Q: The target is mRNA interferase: MVIQRGDVFWAELALATGSAPAGRRPVVVIQRDAINQSRFNSVVVVPLTSQIQHAHVSGNVLLHKNEANLPRPSVARATHVMVVDKSDLREKIGTLTRERLEEIVEAVCWVIGRGTITLPHELDTNEPWE

The starting antibody Fv, with heavy (HC) and light (LC) chains each numbered sequentially, is: VH: QVQLQESGPGLVKPSETLSLTCTVSGFDIEGYPLHWVRQAPGKGLEWLGVIITEEDALYNTPFTSRLTISVDTSKNQFSLKLSSVTAADTAVYYCARYYFQALNHWGQGTLVTVSS VL: EIVLTQSPDFQSVTPKEKVTITCRASQSVGGALHWYQQKPDQSPKLLIKHASTLQSGIPSRFSGSGSGTDFTLTINSLEAEDAATYYCQQNYSDLWTFGQGTKLEIK

Computed backbone of the complex, before any changes:
């Protein structure tokens, strides 16, 4: 099985604890190809949902019907970025364009606390500690 | 360059249907949730609803019986229809594009007056 | 419905002063709270997204903070061009709401 960054696969997600996604659903591979082609059995993915009424909720990215051969409109939930085993990836659905992949990755970067903007109030706060 | 522009009649009679079109450019209209927001004169912003796909829109609760948002992807346009208007529907109407967290691009707005 | 209440409704301020505007949500919105600026006769403009992230092209004198129910927009060293109405907005829920607005005037 060839796994490339930007690929969309059907995945079988094990039973999750808490609010993590579970069951059969599409996922987007966001992991670098250098790691995808390595001996690592793990892959970093963003799960999709068909619950499109949430498409405009903060952190969500809409994917339209037929984008990457998706059978229905879907939402990439960057807040649910996760690690799966390569063996959990089943059929490949398609591949996102670089632009659309970059939008999802930007959302994930925000989730994990990496921004492109300096926070001015932190620079303006100089209260000494003892 | 992302652009949105509202168009439609500036005057609508009470009880009739308000109809507006937003023309977009610089992005794939199918790839983003598209919103309508209005502002009555001297008042704050009011979220009306969003269109997500050609078949799926969500409306703010007070408008669920009167509001229809639709999209025509071949024309790069999405539209608003608000039925049974009253003077309370007099406002500037904005279209805007969602980008993963917030409305990052807005149209210039168009004033619609509901008057006899 | 998640109600956003801004404070103050109106403030007359002197240039170069620090201005603080607050937004309180009726229930937790996590970090899904955004700030817009609307100058007279203009459309709204995104300033701060997700509580504290400055939108590209916005001057560094603007900052945001908070999470849950209590959020703050700060303008350090106010400039005359900052005379506008400021709105908070949440999209933690499918049903979006805006705060009622805070109008800033320059003395």
């Amino acid at each position: 099985m060839v796994i490339q960054r930007g690929d969309v696969f059907w995945a079988e997600l094990a039973l999750a604890t808490g609010s993590a996604p579970a069951g059969r659903r599409p996922v987007v591979v966001i992991q670098r190809d250098a790691i995808n082609q390595s001996r690592f059995n793990s892959v970093v993915v963003v799960p999709l949902t068909s619950q499109i009424q949430h498409a405009h909720v903060s952190g969500n990215v809409l994917l339209h019907k037929n984008e990457a051969n998706l059978p229905r409109p879907s939402v990439a939930r960057a807040t649910h970025v996760m690690v799966v085993d390569k063996s959990d990836l089943r059929e490949k659905i398609g591949t996102l364009t670089r632009e659309r992949l970059e939008e999802i990755v930007e959302a994930v970067c925000w989730v994990i606390g990496r921004g492109t903007i300096t926070l001015p109030h932190e620079l303006d706060t100089n209260e000494p500690w003892e | 360059q992302v652009q949105l522009q509202e168009s439609g009649p500036g005057l609508v009679k009470p009880s009739e249907t308000l109809s507006l079109t937003c023309t977009v450019s610089g992005f794939d209209i199918e790839g983003y949730p598209l919103h309508w927001v209005r502002q009555a004169p001297g008042k704050g912003l009011e979220w009306l609803g969003v269109i997500i796909t050609e078949e799926d829109a969500l409306y703010n609760t007070p408008f669920t019986s009167r509001l229809t948002i639709s999209v025509d992807t071949s024309k790069n346009q999405f539209s608003l229809k608000l039925s049974s208007v009253t003077a309370a529907d007099t406002a500037v109407y904005y279209c805007a594009r969602y980008y993963f967290q917030a409305l990052n691009h807005w149209g210039q707005g168009t004033l619609v007056t509901v008057s006899s | 419905e998640i109600v956003l209440t801004q404070s103050p409704d109106f403030q007359s301020v002197t240039p170069k002063e620090k201005v603080t505007i607050t937004c309180r949500a009726s229930q937790s919105v996590g970090g899904a709270l955004h700030w817009y600026q609307q100058k007279p006769d203009q459309s709204p403009k995104l300033l701060i997204k997700h509580a504290s992230t400055l939108q590209s092209g916005i001057p560094s004198r603007f900052s945001g903070s908070g999470s849950g129910t209590d959020f703050t927009l700060t303008i350090n060293s106010l400039e005359a061009e900052d005379a506008a109405t400021y709105y908070c907005q949440q999209n933690y829920s499918d049903l979006w709401t805006f705060g009622q607005g805070t109008k800033l005037e320059i003395k």

All structures and outcomes here are computed, with nothing made or measured. What does HC Val50Thr do?

A: HC Val50, in CDR-H2, rests against target His56. The mutant underperforms the start by a wide margin in silico and is dropped. It yields no reliable pose, so one can only infer that a hydroxyl suits this spot less than valine's methyl group.

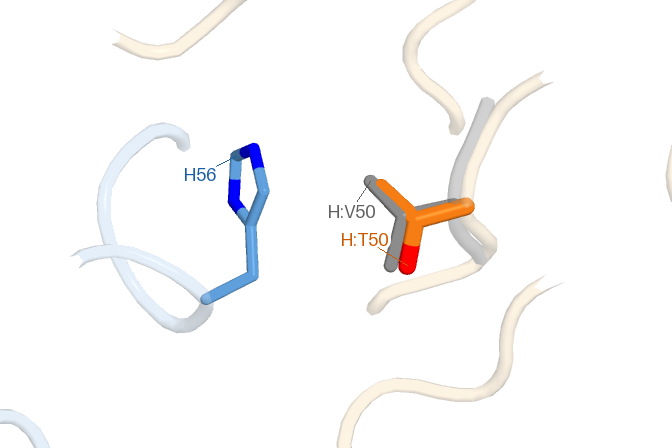
HC Val50Thr beside target His56, with the old side chain gray, the new one orange and the target blue. Throughout, dashed lines are the polar contacts of just the one model drawn; a bond that most other predictions lack is treated as absent in the text.

Q: And LC Asp94Ser?

A: In CDR-L3, this aspartate hydrogen-bonds to target His54 and, through its backbone, to target His56. Serine greatly outperforms it in silico, and this mutant becomes the working design. Only the backbone bond survives, and the pose shifts. HC Tyr32 moves from target Glu103 to Arg100, HC Tyr99 switches its hydrogen bond from target Glu106 to Glu99, and HC Thr53 reaches target Ile52. A small, neutral residue may let the whole antibody settle more favorably.

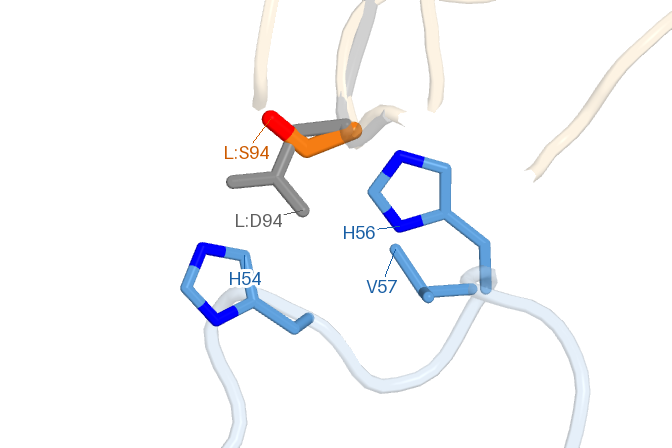
LC Asp94Ser with target His54, His56 and Val57, the old binder overlaid on the new pose.

Q: What about HC Thr53Ile with LC Gly31Gln?

A: The CDR-H2 threonine lies against target Ile52 and Pro73, while the CDR-L1 glycine grazes target Trp110 and Thr118. In silico, the pair falls far below the working design. Isoleucine keeps the same partners and glutamine meets target Ile117, but LC Trp96 loses its hydrogen bond to the target's His56 backbone. That loss may matter, though neither substitution can be singled out.

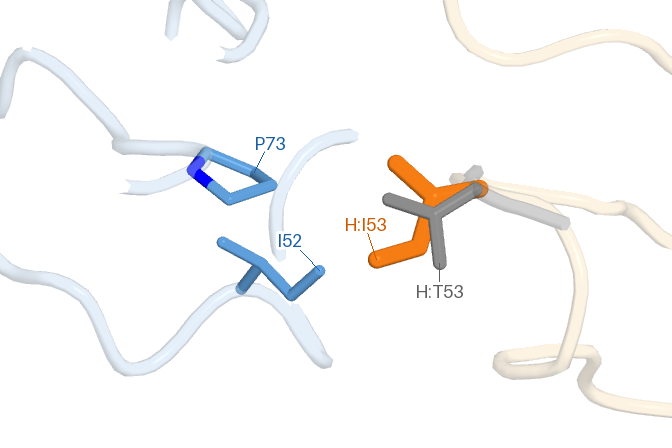
HC Thr53Ile near target Ile52 and Pro73.

Q: How do HC Glu30Ser and HC Phe100Met fare together?

A: The glutamate, in CDR-H1, contacts target His64. The phenylalanine, in CDR-H3, lies along the target helix at Glu102, Glu103 and Glu106, its backbone bonding to Glu103. The prediction is essentially unchanged, so the working design stays. Serine only brushes target Leu62 and His64. Methionine loses the backbone bond but covers the same glutamates, and HC Tyr32 regains target Glu103, perhaps compensating.

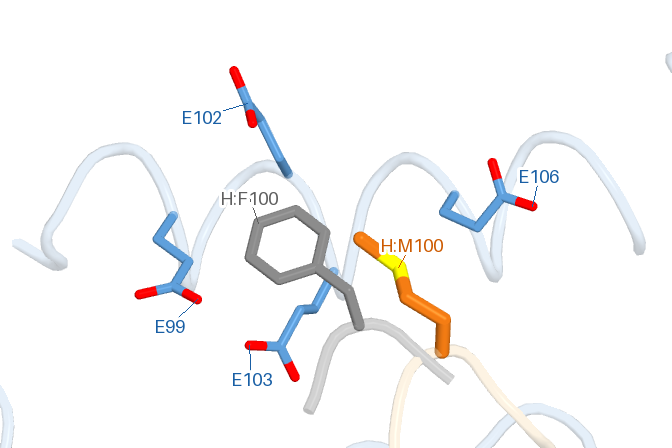
HC Phe100Met with target Glu99, Glu102, Glu103 and Glu106.

Q: What happens with HC Gly31His and LC Gly31Leu?

A: HC Gly31, in CDR-H1, bonds through its backbone to target Arg100; LC Gly31 skims target Trp110 and Thr118. This mutant underperforms heavily in silico. Histidine keeps the bond and reaches target His64, while leucine makes little contact. The pose shifts, breaking the hydrogen bond from HC Asp28 to target His64 and contacts with target Gly59 and Pro120. Added bulk may be displacing the loops.

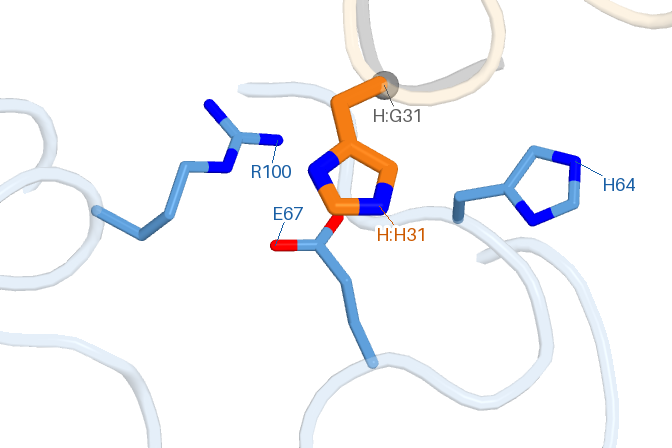
HC Gly31His among target His64, Glu67 and Arg100.

Q: And HC Gly31Ser with HC Phe100Pro?

A: The glycine bonds to target Arg100, and the phenylalanine covers the helix glutamates. The computed result is far worse than the working design's. Serine preserves the backbone bond, but proline scarcely reaches target Glu106, and the flanking HC Tyr99 and HC Gln101 lose contacts too. Proline lacks both reach and a backbone NH, a plausible cause that this pair cannot isolate.

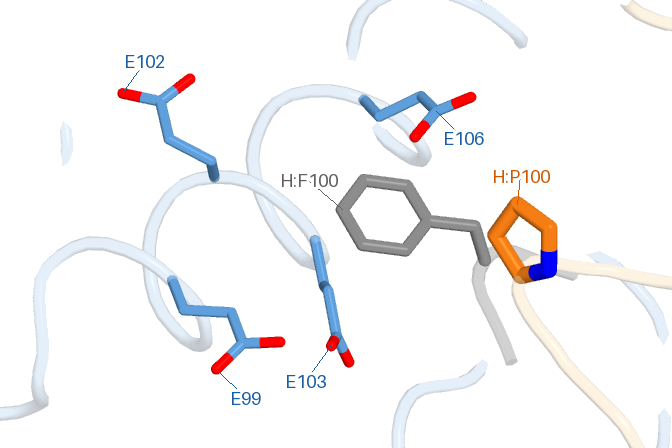
HC Phe100Pro facing target Glu99, Glu102, Glu103 and Glu106.

Q: What does HC Ile52Phe do alone?

A: This CDR-H2 isoleucine nestles against target Ile52, Gln53, Ala55 and Leu62. The mutant roughly ties in silico and is not kept. The ring trades target Leu62 for His56, and HC Thr53 slips off target Ile52. The patch seems to accept a larger hydrophobic residue without rewarding it.

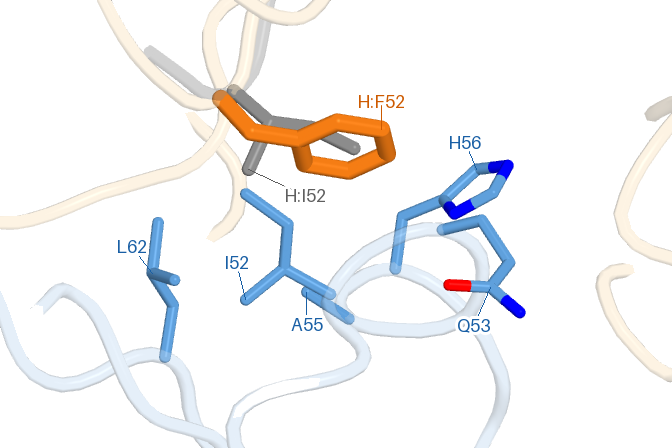
HC Ile52Phe amid target Ile52, Gln53, Ala55, His56 and Leu62.

Q: How about HC Phe100Val plus LC Tyr92Phe?

A: HC Phe100 spans target Glu102, Glu103 and Glu106, and LC Tyr92, in CDR-L3, leans on target Pro120. Together the substitutions underperform in silico. The new LC phenylalanine adds target Leu119, but valine retains only target Glu106. A short, branched side chain probably covers too little of the helix, although the LC substitution may contribute.

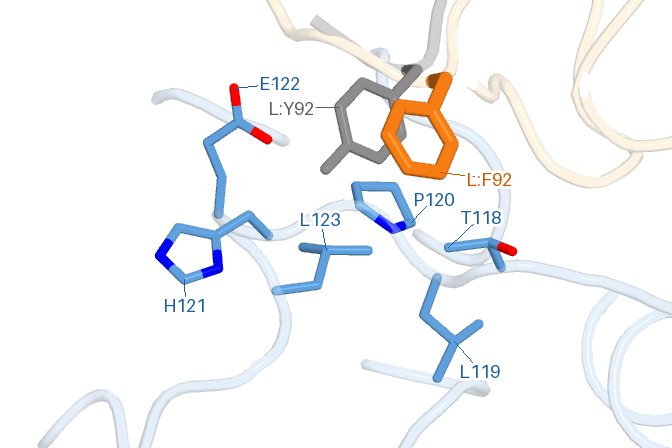
LC Tyr92Phe alongside target Thr118 through Leu123.

Q: What comes of HC Tyr98Ile with LC His50Val?

A: The CDR-H3 tyrosine presses on target His56 and bonds to the target's Val57 backbone. The CDR-L2 histidine bonds to target Ser58 and touches target Trp110. The mutant underperforms severely in silico. Both replacements keep the packing but lose the hydrogen bonds, and HC Gln101 lets go of target Gly59 and Asn60. This target loop apparently needs polar partners as well as a close fit.

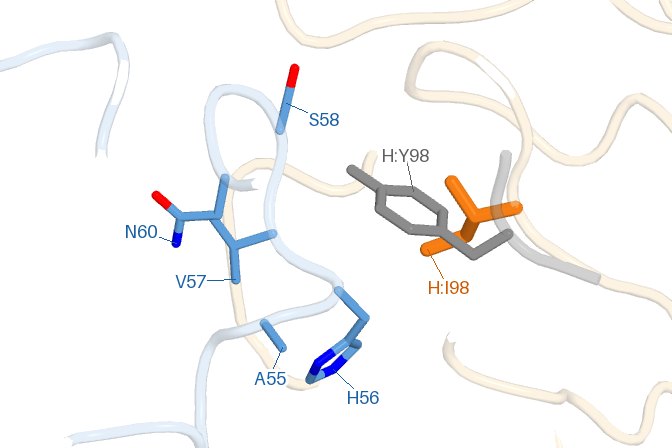
HC Tyr98Ile with target Ala55 through Ser58, and Asn60.

Q: And HC Gly31His paired with LC Gly30Glu?

A: HC Gly31 has its backbone bond to target Arg100, and LC Gly30, in CDR-L1, hardly meets target Thr118. In silico this underperforms the working design. Histidine adds target His64 and Glu67, while glutamate bonds to target Thr118 and touches target Leu119. HC Asp28 again loses target His64, but the contacts do not clearly explain the decline.

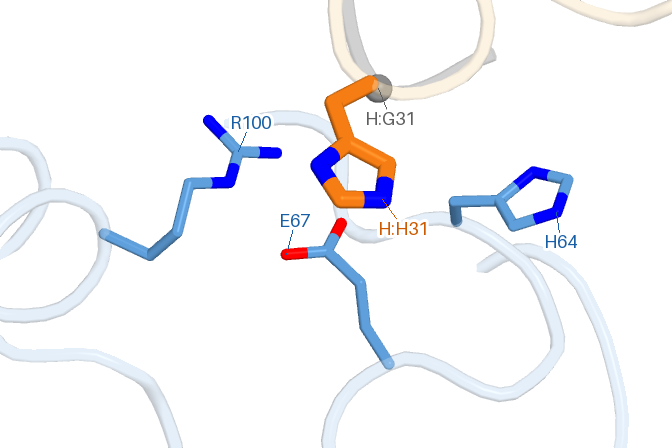
HC Gly31His next to target His64, Glu67 and Arg100.

Q: What about HC Asp56Thr and LC Trp96Tyr?

A: The CDR-H2 aspartate just grazes target Ile52; the CDR-L3 tryptophan sits against target His56 and bonds to its backbone. This mutant outperforms in silico, and both substitutions join the working design. Tyrosine keeps both interactions, while threonine remains peripheral. HC Tyr98 gains a bond to the target's Asn60 backbone, though LC Asn91 loses one to target His56. A smaller ring or the removal of a charge may help the loop seat.

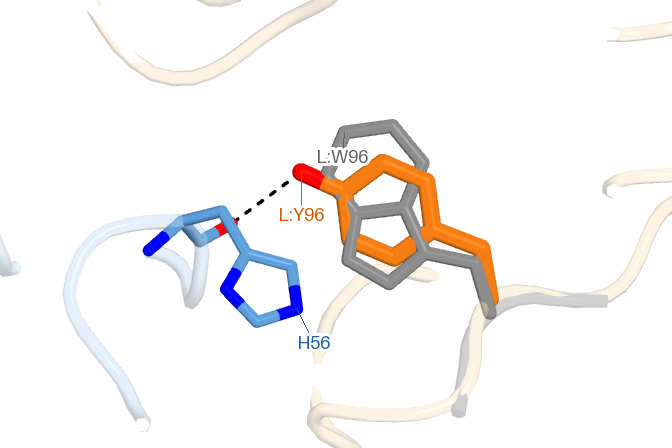
LC Trp96Tyr against target His56.

Q: How do HC Tyr98Arg and LC Ser94Arg compare with that?

A: The tyrosine now contacts target His56 and Val57 and bonds to the target backbone at Val57 and Asn60. The serine's backbone bonds to target His56. The modelled outcome is about level, so neither is kept. HC Arg98 bonds to the target backbone from Ala55 to Val57 and at Asn60, and LC Arg94 adds target His54 and Glu122. Burying charge, or packing lost at target Ala55 and Ala107, may offset these gains.

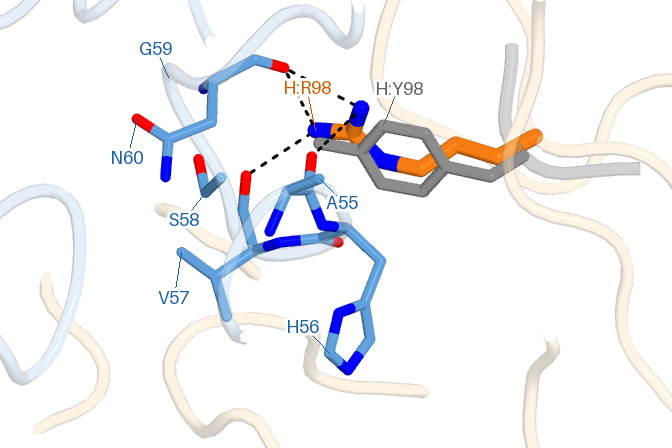
HC Tyr98Arg beside target Ala55 through Asn60.

Q: And HC Tyr32Arg?

A: This CDR-H1 tyrosine rests on target Arg100. The substitution makes little difference in silico, leaving the working design as it is. Arginine forms salt bridges with target Glu99 and Glu103 but also lies close to target Arg100, whose repulsion may cancel the benefit.

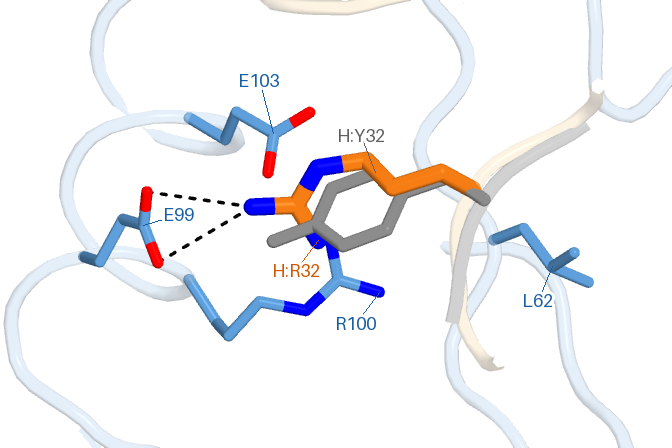
HC Tyr32Arg with target Leu62, Glu99, Arg100 and Glu103.

Q: What does HC Tyr32Trp do with LC Asn91Pro?

A: The tyrosine contacts target Arg100, while the CDR-L3 asparagine touches target Ser58 and hydrogen-bonds to it, including backbone to backbone. The pair outperforms the working design in silico and is carried forward. Tryptophan spreads over target Glu99, Arg100 and Glu103, bonding to Glu103. Proline keeps only the backbone bond, and LC His50 closes onto target Ser58. A broad, neutral ring may suit the mixed charges, and proline may stiffen its loop, but their shares are unknown.

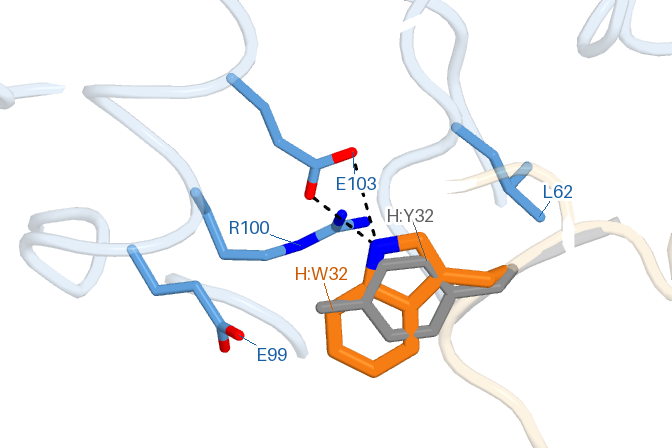
HC Tyr32Trp with target Leu62, Glu99, Arg100 and Glu103.

Q: Which design is best overall?

A: That one, which far outperforms the start in silico and has a confidently predicted interface. It carries HC Tyr32Trp, HC Asp56Thr, LC Asn91Pro, LC Asp94Ser and LC Trp96Tyr: VH: QVQLQESGPGLVKPSETLSLTCTVSGFDIEGWPLHWVRQAPGKGLEWLGVIITEETALYNTPFTSRLTISVDTSKNQFSLKLSSVTAADTAVYYCARYYFQALNHWGQGTLVTVSS VL: EIVLTQSPDFQSVTPKEKVTITCRASQSVGGALHWYQQKPDQSPKLLIKHASTLQSGIPSRFSGSGSGTDFTLTINSLEAEDAATYYCQQPYSSLYTFGQGTKLEIK

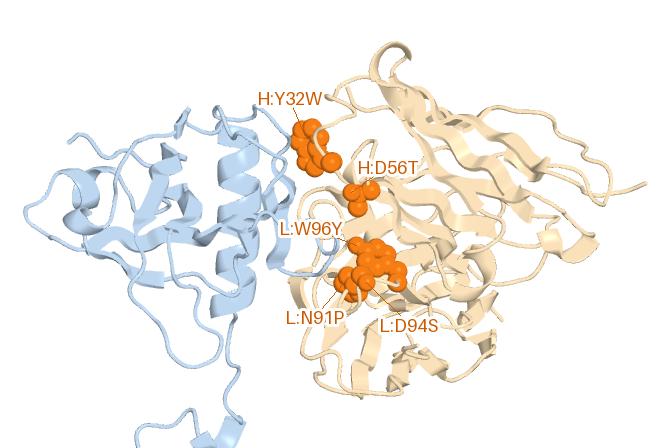
The final complex, with the target pale blue, the binder pale orange and substituted side chains as orange spheres.

Q: What does this target want from a binder?

A: The predictions favor enclosing target His56 with HC Pro33, HC His35, HC Val50, HC Tyr98 and LC Tyr96, with a hydrophobic residue nearby at HC position 52. They favor hydrogen bonds to that target loop from HC Tyr98, HC Gln101, LC His50 and the LC Pro91 backbone. Small, neutral LC Ser94 is the only gain traced to a single substitution. Along the target helix, they favor broad side chains: HC Trp32, HC Tyr99 and HC Phe100.

They disfavor threonine at HC position 50. With less certainty, since these substitutions come in pairs, they also disfavor valine or proline at HC position 100, aliphatic replacements for HC Tyr98 and LC His50, and replacing HC Gly31, LC Gly30 or LC Gly31. Extra contacts or salt bridges alone do not ensure better predicted binding.